# Design review: a nanobody against a double-stranded RNA-binding domain

The target was the DRBM domain of Xenopus laevis interferon-inducible double-stranded RNA-dependent protein kinase activator A homolog B.

Target sequence: TPIQLLHEFGTKTGNHPVYTLEKAEGQAHNPSFTFRLVIGDITSLGEGPSKKTPKQKAAEFALNILRG

Starting nanobody, numbered sequentially rather than by an antibody scheme: QVQLVESGGGLVQAGGSLRLSCAASGRTISNYVVGWYRQAPGKQRELVAAINSENVTAYGDFVKGRFTISRGNAKNTVYLQMNSLSVEDTAVYYCAAVDEKYLDYYRLGEKGWKYWGQGTQVTVSS

Backbone model:
């Protein structure tokens, strides 16, 4: 998974990912969760209707930006 | 073929705002990753912001919430709204793009971007 791969990248580079639930908002039938990921000099933000998807989206994009 | 043209740069006083535009032609870039880099004299080029097709965003740590990247897919354009500018933000700002389908988890360093614009100068005076 992107989260696991980013963890492995962090172990190799010494820059460990830190995830924070930034926002939980929206209406009860259409919630929105925003996760903030910080790794090295990069902050990534993912948003989605569940807690898992934004976290995975943020990790995947951070991996795309970082070199393995 | 994609061509990227940056606009919106200029001279602004510290504390001010600018909005940069990266207009694309040749192909629709709605499924591309688009990013902004900057380079000040004597410094290395550094990531400012990036956005993917799902509107997942990323920012360099120096941004500290002052800048926002967004898409205007109807205009085939990506924007960088820059607020609370300081002298340290003075640089040439470059837009870059790559079709998201060619990414894998390990490839988006500076060499992974396929298309680059010519750059637009942002100068912040005190």
């Amino acid at each position: 998974t992107p989260i696991q791969l980013l963890h492995e990248f962090g172990t190799k580079t010494g820059n460990h990912p830190v995830y924070t639930l930034e926002k939980a908002e929206g209406q009860a039938h259409n919630p929105s969760f925003t996760f903030r990921l910080v790794i090295g000099d990069i902050t990534s933000l993912g948003e989605g209707p569940s807690k898992k998807t934004p976290k995975q989206k943020a990790a995947e994009f951070a991996l795309n930006i970082l070199r393995g | 073929q994609v061509q990227l043209v940056e606009s919106g740069g200029g001279l602004v006083q510290a504390g001010g705002s600018l909005r940069l535009s990266c207009a694309a032609s040749g192909r629709t870039i709605s499924n591309y990753v688009v990013g902004w880099y900057r380079q000040a004299p004597g410094k290395q080029r550094e990531l400012v912001a990036a956005i993917n097709s799902e509107n997942v965003t990323a920012y360099g740590d120096f941004v500290k919430g002052r800048f926002t990247i967004s898409r205007g897919n109807a205009k085939n354009t990506v924007y960088l709204q820059m607020n609370s500018l300081s002298v340290e933000d003075t640089a040439v700002y470059y837009c870059a793009a790559v079709d998201e389908k060619y990414l894998d988890y390990y490839r988006l360093g500076e060499k992974g971007w396929k298309y680059w614009g010519q750059g637009t100068q942002v100068t912040v005076s005190s």

All structures and binding outcomes here were predicted computationally, and none was measured in an experiment.

## Candidate 1

The binder swaps p.Asn52Gly and p.Ala58Leu, both in CDR2, were computed to be unfavorable. Both original residues had rested against target Phe61, and Ala58 also against target Ser44. The candidate could not be placed reliably, so lost packing at 52 and crowding at 58 were only possible explanations. The starting design remained the template, the best design so far.

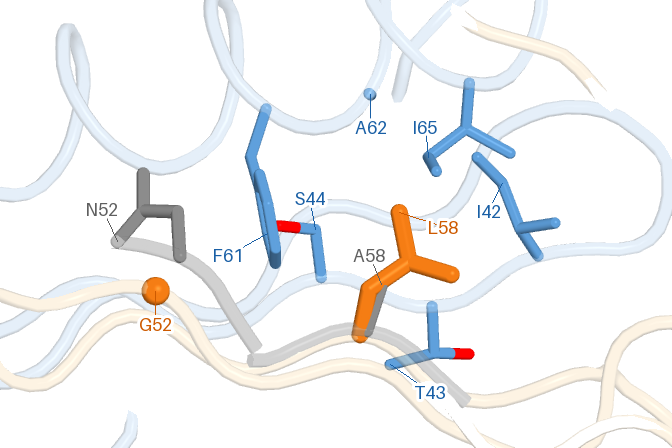
Binder swaps p.Ala58Leu and p.Asn52Gly, with old side chains in gray, new ones in orange and target residues, including Ser44, Phe61 and Ile65, in blue. Each close-up shows one of several predicted models, with close polar atoms joined by dashes; a bond that most other predictions lack is treated as absent in the text.

## Candidate 2

With p.Val33Ala, p.Ala50Gly and p.Gly109Phe, predicted affinity fell, and the template was kept. Binder Val33 in CDR1 and Ala50 in CDR2 had both leaned on target Phe61, while Gly109 in CDR3 had grazed target Asn64 and Arg67. Trimming two side chains may have uncovered the Phe61 ring, but no dependable pose emerged to distinguish this from an effect of the bulk at 109.

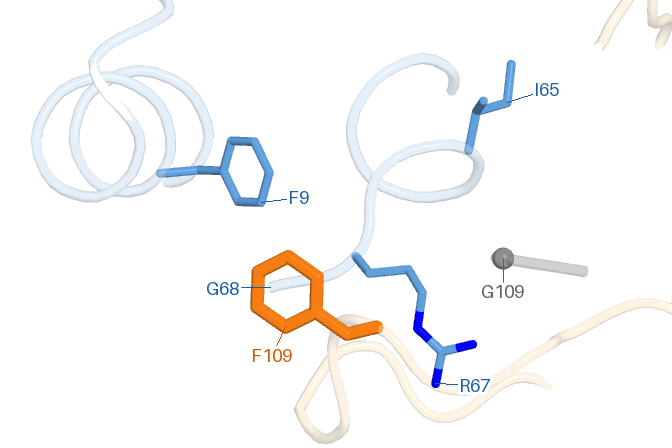
Swap p.Gly109Phe, laid onto the template's pose, with target Phe9, Ile65, Arg67 and Gly68.

## Candidate 3

The CDR3 swaps p.Leu103Phe and p.Tyr105Asp left predicted affinity about the same and were not adopted. Binder Phe103 reached target Phe61 and Ile65 as well as Asn64, the leucine's partner. Asp105 gave up the tyrosine's contacts with target Pro2, Leu5, Glu60 and Leu63. Target Asn64 also gained a hydrogen bond from binder Asp104 and lost packing from Leu108. These gains and losses may have cancelled.

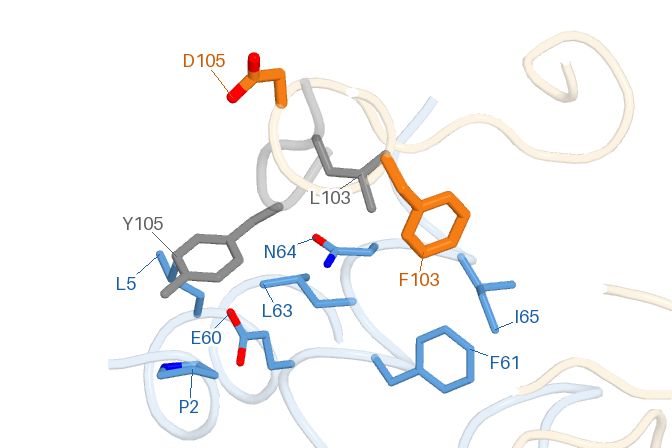
Swaps p.Leu103Phe and p.Tyr105Asp, with target residues including Pro2, Leu5, Phe61 and Asn64.

## Candidate 4

Pairing p.Ile51Glu with p.Tyr59Ile was computed to be roughly neutral, so the template stood. Binder position 51 only brushed target Phe61 in either form. Ile59 kept the main-chain hydrogen bond with target Thr43, which needs no particular side chain. Binder Leu47, Ala58 and Leu108 lost their packing against target Ile65, Ser44 and Asn64, respectively, at no evident net cost.

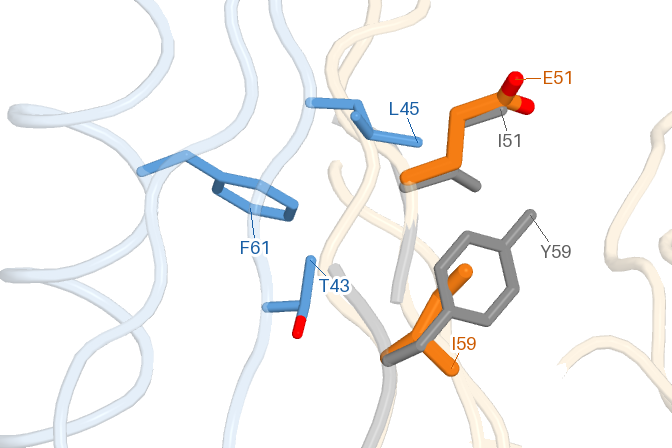
Swaps p.Tyr59Ile and p.Ile51Glu beside target Thr43, Leu45 and Phe61.

## Candidate 5

After p.Asn52Met, p.Glu54Gly and p.Tyr59His, predicted affinity was essentially unchanged, and none was carried forward. Binder Met52 lay against target Phe61 as the asparagine had, and position 54 traded a glancing contact with target Lys57 for one with Glu47. His59 retained the backbone bond to target Thr43 and added packing there. Elsewhere, binder Leu108 reached target Phe61, a gain perhaps offset by binder Asp104 approaching the similarly charged target Glu60.

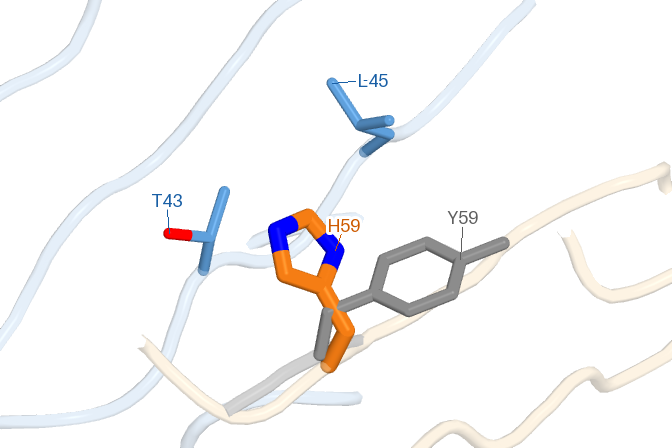
Swap p.Tyr59His next to target Thr43 and Leu45.

## Candidate 6

The swaps p.Val56Thr and p.Asp104Glu were predicted to improve binding, and this candidate became the template. Binder Val56 had touched target Lys57 and Phe61, whereas Thr56 in this model touched Phe61 alone. Glu104 lost the aspartate's faint contact with target Asn64. Threonine is about the size of valine but more polar, which might suit a partly exposed site, although the contacts did not explain the gain.

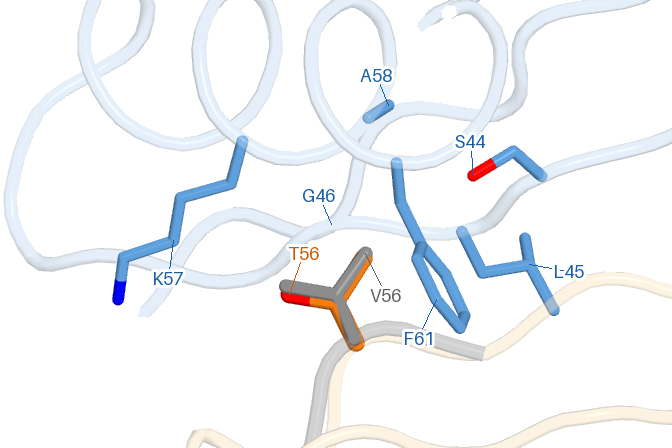
Swap p.Val56Thr among target residues including Leu45, Lys57 and Phe61.

## Candidate 7

When p.Ala58Thr, p.Arg107Trp and p.Gly109Asn were combined, predicted affinity decreased sharply, and the swaps were dropped. Binder Ala58 had fitted against target Ser44 and Phe61. Arg107 had lain along target Arg67 and Gly68 despite the like charge, and Gly109 had skimmed Gly68. All three swaps added bulk, so crowding was plausible, but the candidate's pose was too uncertain to show where.

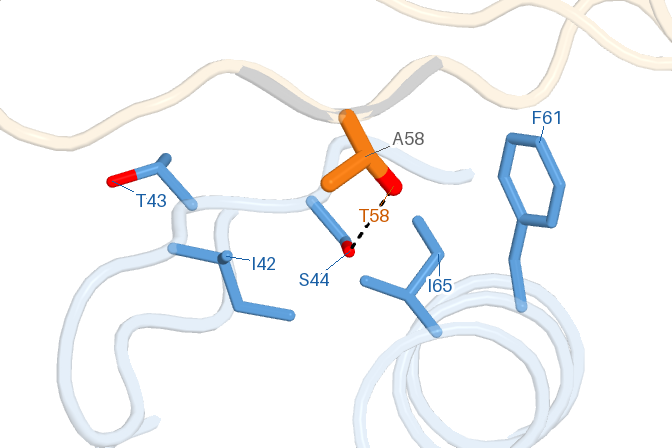
Swap p.Ala58Thr, with target residues including Ser44, Phe61 and Ile65.

## Candidate 8

With p.Tyr105Gly, p.Tyr106Gly and p.Lys111Arg in CDR3, predicted affinity rose, and all three entered the template. None of the replaced residues had held a stable target contact in the preceding template, not even Tyr105, which had done so in the starting design. Binder Gly105 now lightly touched target Arg67, Gly106 brushed target Asn64, and Arg111 made no lasting contact. Replacing two idle rings with flexible glycines may have let the loop settle against the target helix.

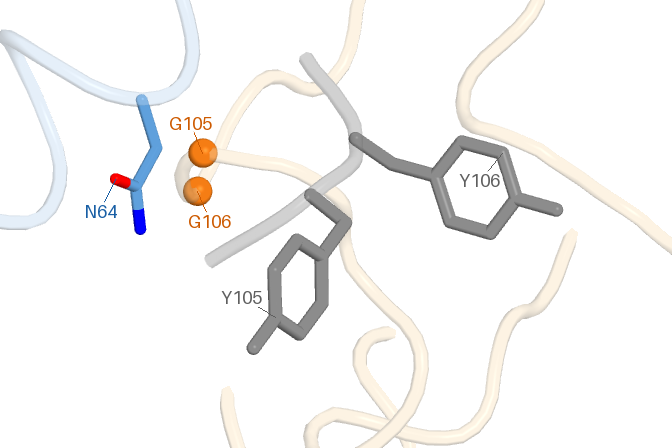
Swaps p.Tyr106Gly and p.Tyr105Gly near target Asn64, with the earlier binder laid onto the new pose.

## Candidate 9

Together, p.Ile51Phe and p.Thr56Tyr were computed to be strongly unfavorable and were set aside. In the template, binder Thr56 sat against both target Lys57 and Phe61, while Ile51 hardly reached Phe61. The candidate had no trustworthy pose. Two aromatic rings may have been more than this part of CDR2 could accommodate.

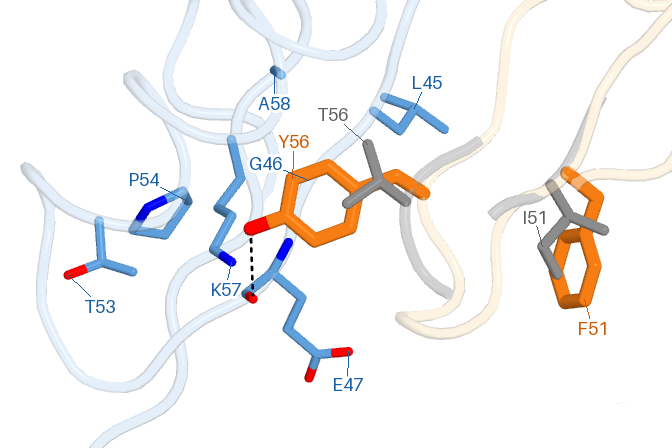
Swaps p.Thr56Tyr and p.Ile51Phe, with target residues including Leu45, Glu47, Pro54 and Lys57.

## Candidate 10

On introducing p.Ala50Leu, p.Thr56Val and p.Gly109Asn, the modelled interface deteriorated greatly, so the template was retained. Binder Leu50 added target Ile65 to its Phe61 contact, while framework Leu47 lost its own hold on Ile65. Val56 kept the threonine's partners, and Asn109 pressed against target Gly68. The larger residue at 50 may have displaced its neighbor, but the contacts did not clearly account for so large a loss.

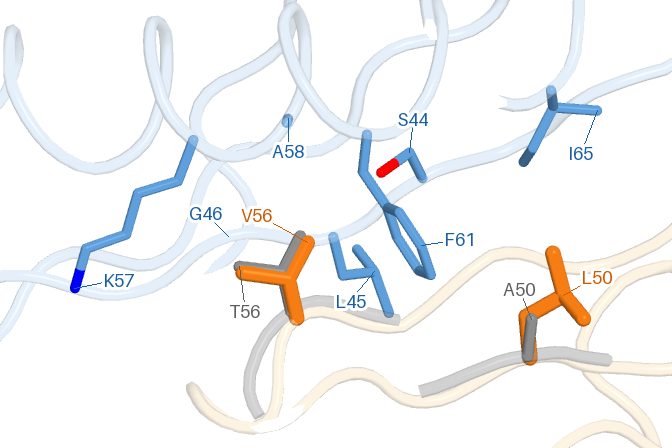
Swaps p.Thr56Val and p.Ala50Leu facing target residues including Lys57, Phe61 and Ile65.

## Candidate 11

Following p.Tyr102Asp and p.Trp113Tyr, predicted affinity increased, and both joined the template. Neither CDR3 position contacted the target consistently before or after. Binder Arg107, however, gained a hydrogen bond to the backbone of target Arg67. This suggested an indirect effect on the loop's shape, which could not be assigned to either swap alone.

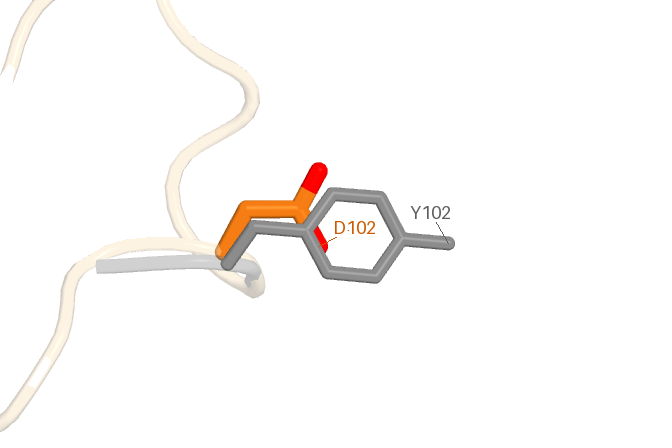
Swap p.Tyr102Asp, with no target residue near enough to be drawn.

## Candidate 12

The combination of p.Thr56Trp, p.Tyr59Gln and p.Gly106Asn was predicted to impair binding severely and was not kept. Binder Trp56 spread across target Leu45, Gly46, Glu47, Pro54, Lys57 and Ala58, and binder Glu54 gained a salt bridge with target Lys57. Yet binder positions 50 and 56 both left target Phe61.

Binder Gln59 held the backbone bond to target Thr43 but lost the tyrosine's contact with Leu45. In CDR3, position 106 lost its backbone hydrogen bond to target Asn64, and Arg107 came off target Gly68. The tryptophan's wider footprint apparently could not make up for these losses.

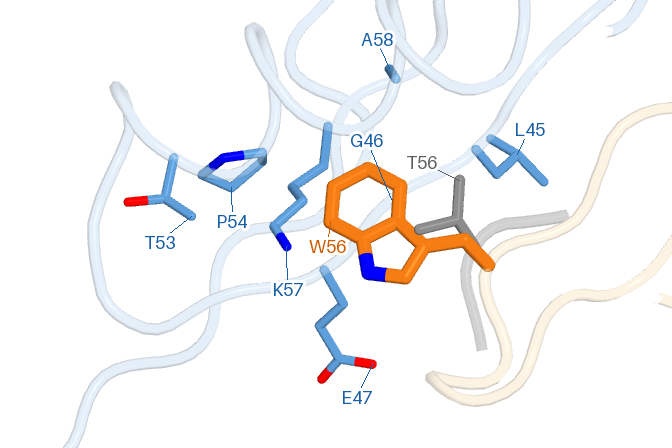
Swap p.Thr56Trp, with target residues including Leu45, Gly46, Glu47, Pro54 and Lys57.

## Candidate 13

For p.Glu54Asp with p.Thr57Phe, predicted affinity decreased, leaving the template as it was. Binder Glu54 had sat near the like charge of target Glu60, whereas the shorter Asp54 rested on target Lys57. Phe57 preserved the main-chain hydrogen bonds to target Ser44 and Leu45, but its ring found no new packing. Neighboring binder Ala58 lost contact with Ser44, hinting at a poorer fit along the target strand.

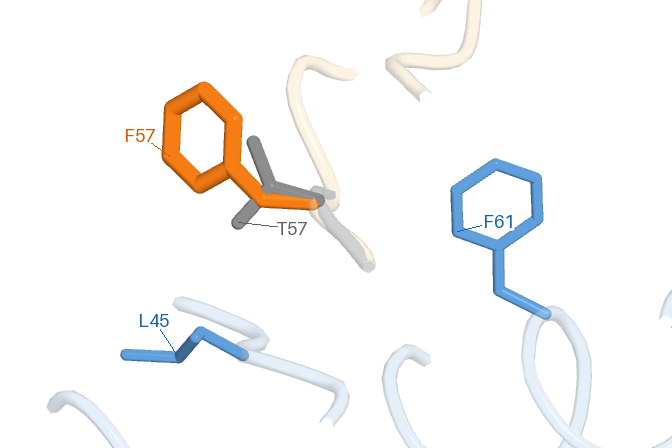
Swap p.Thr57Phe beside target Leu45 and Phe61.

## Candidate 14

With p.Ala50Leu, p.Glu54Trp and p.Thr57Arg, predicted affinity fell steeply, and the candidate was discarded. Binder Arg57 kept the strand's backbone bonds and formed a salt bridge with target Glu47, which also gained a hydrogen bond from binder Asn55. Trp54 lay on target Lys57, and Leu50 again reached target Ile65 as well as Phe61. Against these additions, binder Arg107 lost its bond to the target Arg67 backbone. Leu50 was shared with candidate 10, making bulk there a reasonable but unproven suspect.

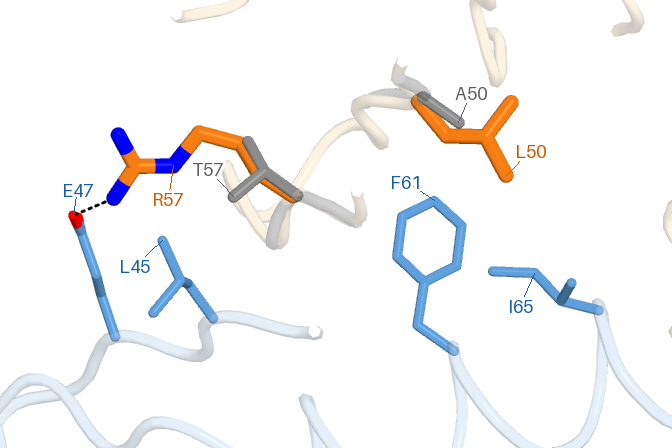
Swaps p.Thr57Arg and p.Ala50Leu, with target Leu45, Glu47, Phe61 and Ile65.

## Candidate 15

The swaps p.Leu103Ile, p.Glu104Asp and p.Gly106Tyr were computed to be unfavorable and went no further. Binder positions 103 and 104 had no persistent target contact in either design. Gly106 had hydrogen-bonded through its backbone to target Asn64, but Tyr106 merely grazed target Asn64 and Arg67. The bond from binder Arg107 to the Arg67 backbone also disappeared, so the ring may have unseated this stretch of loop.

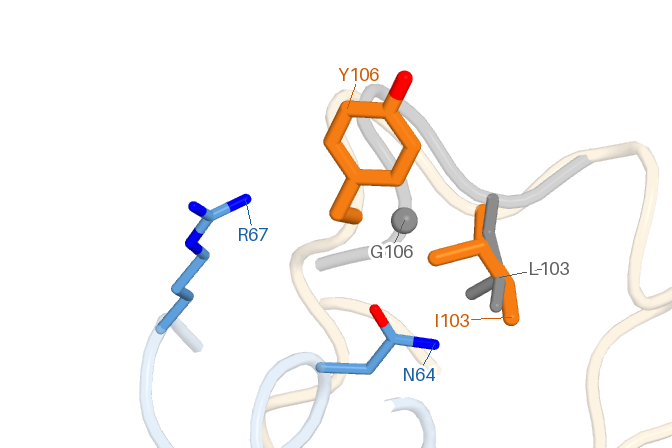
Swaps p.Gly106Tyr and p.Leu103Ile, with target Asn64 and Arg67.

## Candidate 16

Combining p.Ala50Ile and p.Thr56Phe was predicted to impair binding greatly, and the template stayed. Binder Ala50 and Thr56 had both nestled against target Phe61, with Thr56 also meeting target Lys57. No reliable pose was obtained. The result fitted the earlier losses with large side chains at either position, though it could not separate their effects.

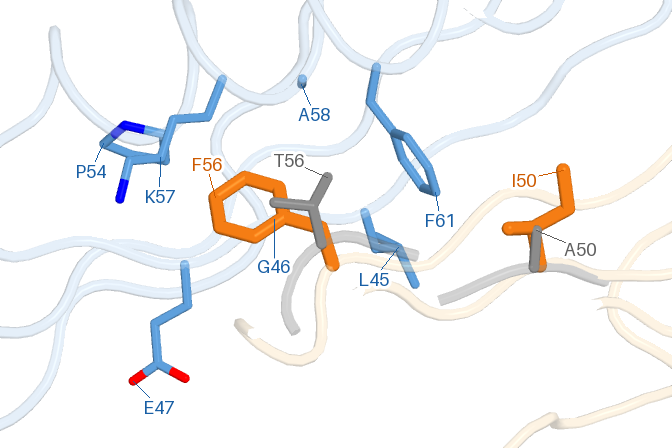
Swaps p.Thr56Phe and p.Ala50Ile among target residues including Leu45, Lys57 and Phe61.

## Candidate 17

Under p.Glu54Ala and p.Thr57Ala, the modelled interface deteriorated, and neither swap was retained. Binder Ala54 removed the negative charge near target Glu60 and only skimmed target Lys57. Ala57 kept the backbone bonds to target Ser44 and Leu45, but binder Tyr59 lost its packing against Leu45. Threonine favors strand conformations and may have supported this segment. Any relief of charge repulsion seemed too small to compensate.

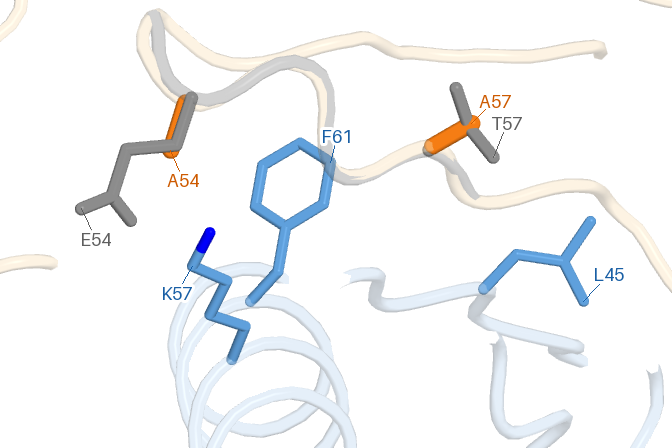
Swaps p.Thr57Ala and p.Glu54Ala near target Leu45, Lys57 and Phe61.

## Candidate 18

The set p.Asn52Tyr, p.Gly106Leu and p.Leu108Ala was computed to be highly unfavorable and was not adopted. Binder Leu108 had covered target Phe61, Asn64 and Ile65, and both it and Gly106 had made backbone hydrogen bonds to Asn64. Binder Asn52 had flanked Phe61. Shortening the leucine probably removed useful hydrophobic packing, but without a credible pose, added bulk at 52 or 106 could not be excluded as the cause.

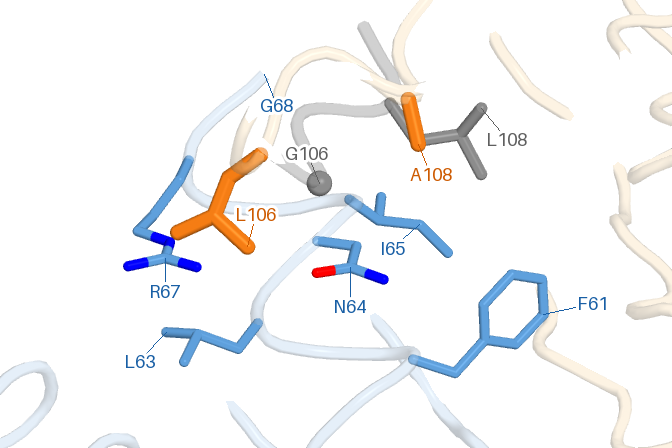
Swaps p.Gly106Leu and p.Leu108Ala, laid onto the template's pose, with target residues including Phe61, Asn64 and Ile65.

## Candidate 19

After p.Thr56Val and p.Gly106Tyr, predicted affinity decreased substantially, and the template was unchanged. Binder Val56 met target Lys57 and Phe61 just as threonine had. Tyr106 lost the backbone hydrogen bond to target Asn64, as in candidate 15. That repeated loss pointed toward position 106, although valine at 56 had also appeared in candidate 10 and may have contributed.

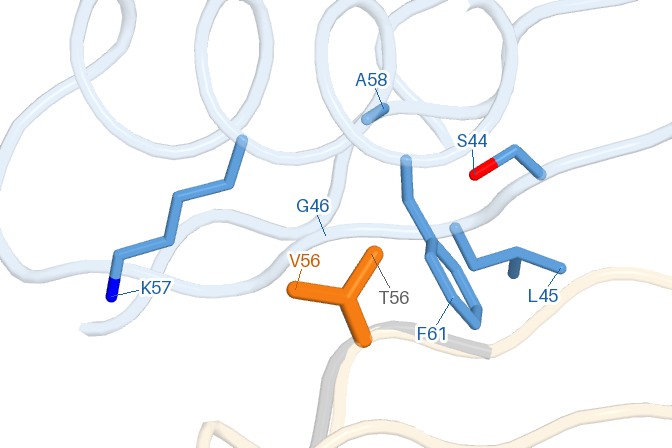
Swap p.Thr56Val, with target residues including Ser44, Lys57 and Phe61.

## The resulting design

Candidate 11 was the best overall, with a confidently modelled interface and predicted binding far better than that of the starting nanobody. It carried p.Val56Thr, p.Tyr102Asp, p.Asp104Glu, p.Tyr105Gly, p.Tyr106Gly, p.Lys111Arg and p.Trp113Tyr.

Final sequence: QVQLVESGGGLVQAGGSLRLSCAASGRTISNYVVGWYRQAPGKQRELVAAINSENTTAYGDFVKGRFTISRGNAKNTVYLQMNSLSVEDTAVYYCAAVDEKDLEGGRLGERGYKYWGQGTQVTVSS

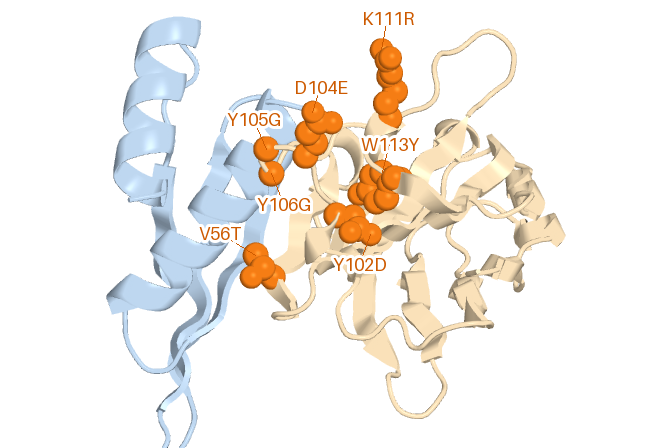
The whole final complex, with the target in pale blue, the binder in pale orange and side chains that differ from the start as orange spheres.

## What the predictions favored

The predictions favored a close fit around target Phe61, supplied by binder Val33, Ala50, Asn52, Thr56, Ala58 and Leu108, with binder Leu47 and Leu108 covering target Ile65. Compact residues seemed to suit 50, 56 and 58, since every candidate that enlarged one of them lost predicted affinity. Position 52 tolerated methionine. Because swaps always came in groups, these preferences remained inferences.

Along the target's strand and adjoining loop, the backbones of binder Thr57, Tyr59 and Asp61 bonded to target Ser44 and Leu45, Thr43, and Asp41, respectively. Position 59 accepted isoleucine or histidine. Threonine looked preferable at 57 and glutamate acceptable at 54, despite the nearby target Glu60.

At the end of the target helix, the models favored glycine at binder 106 and leucine at 108, both backbone-bonded to target Asn64, with Arg107 bonded to the backbone of target Arg67. They argued against bulk at 50, 56, 58 and 106, against thinning the cover over Phe61, and against gaining peripheral packing or salt bridges at the expense of these CDR3 hydrogen bonds.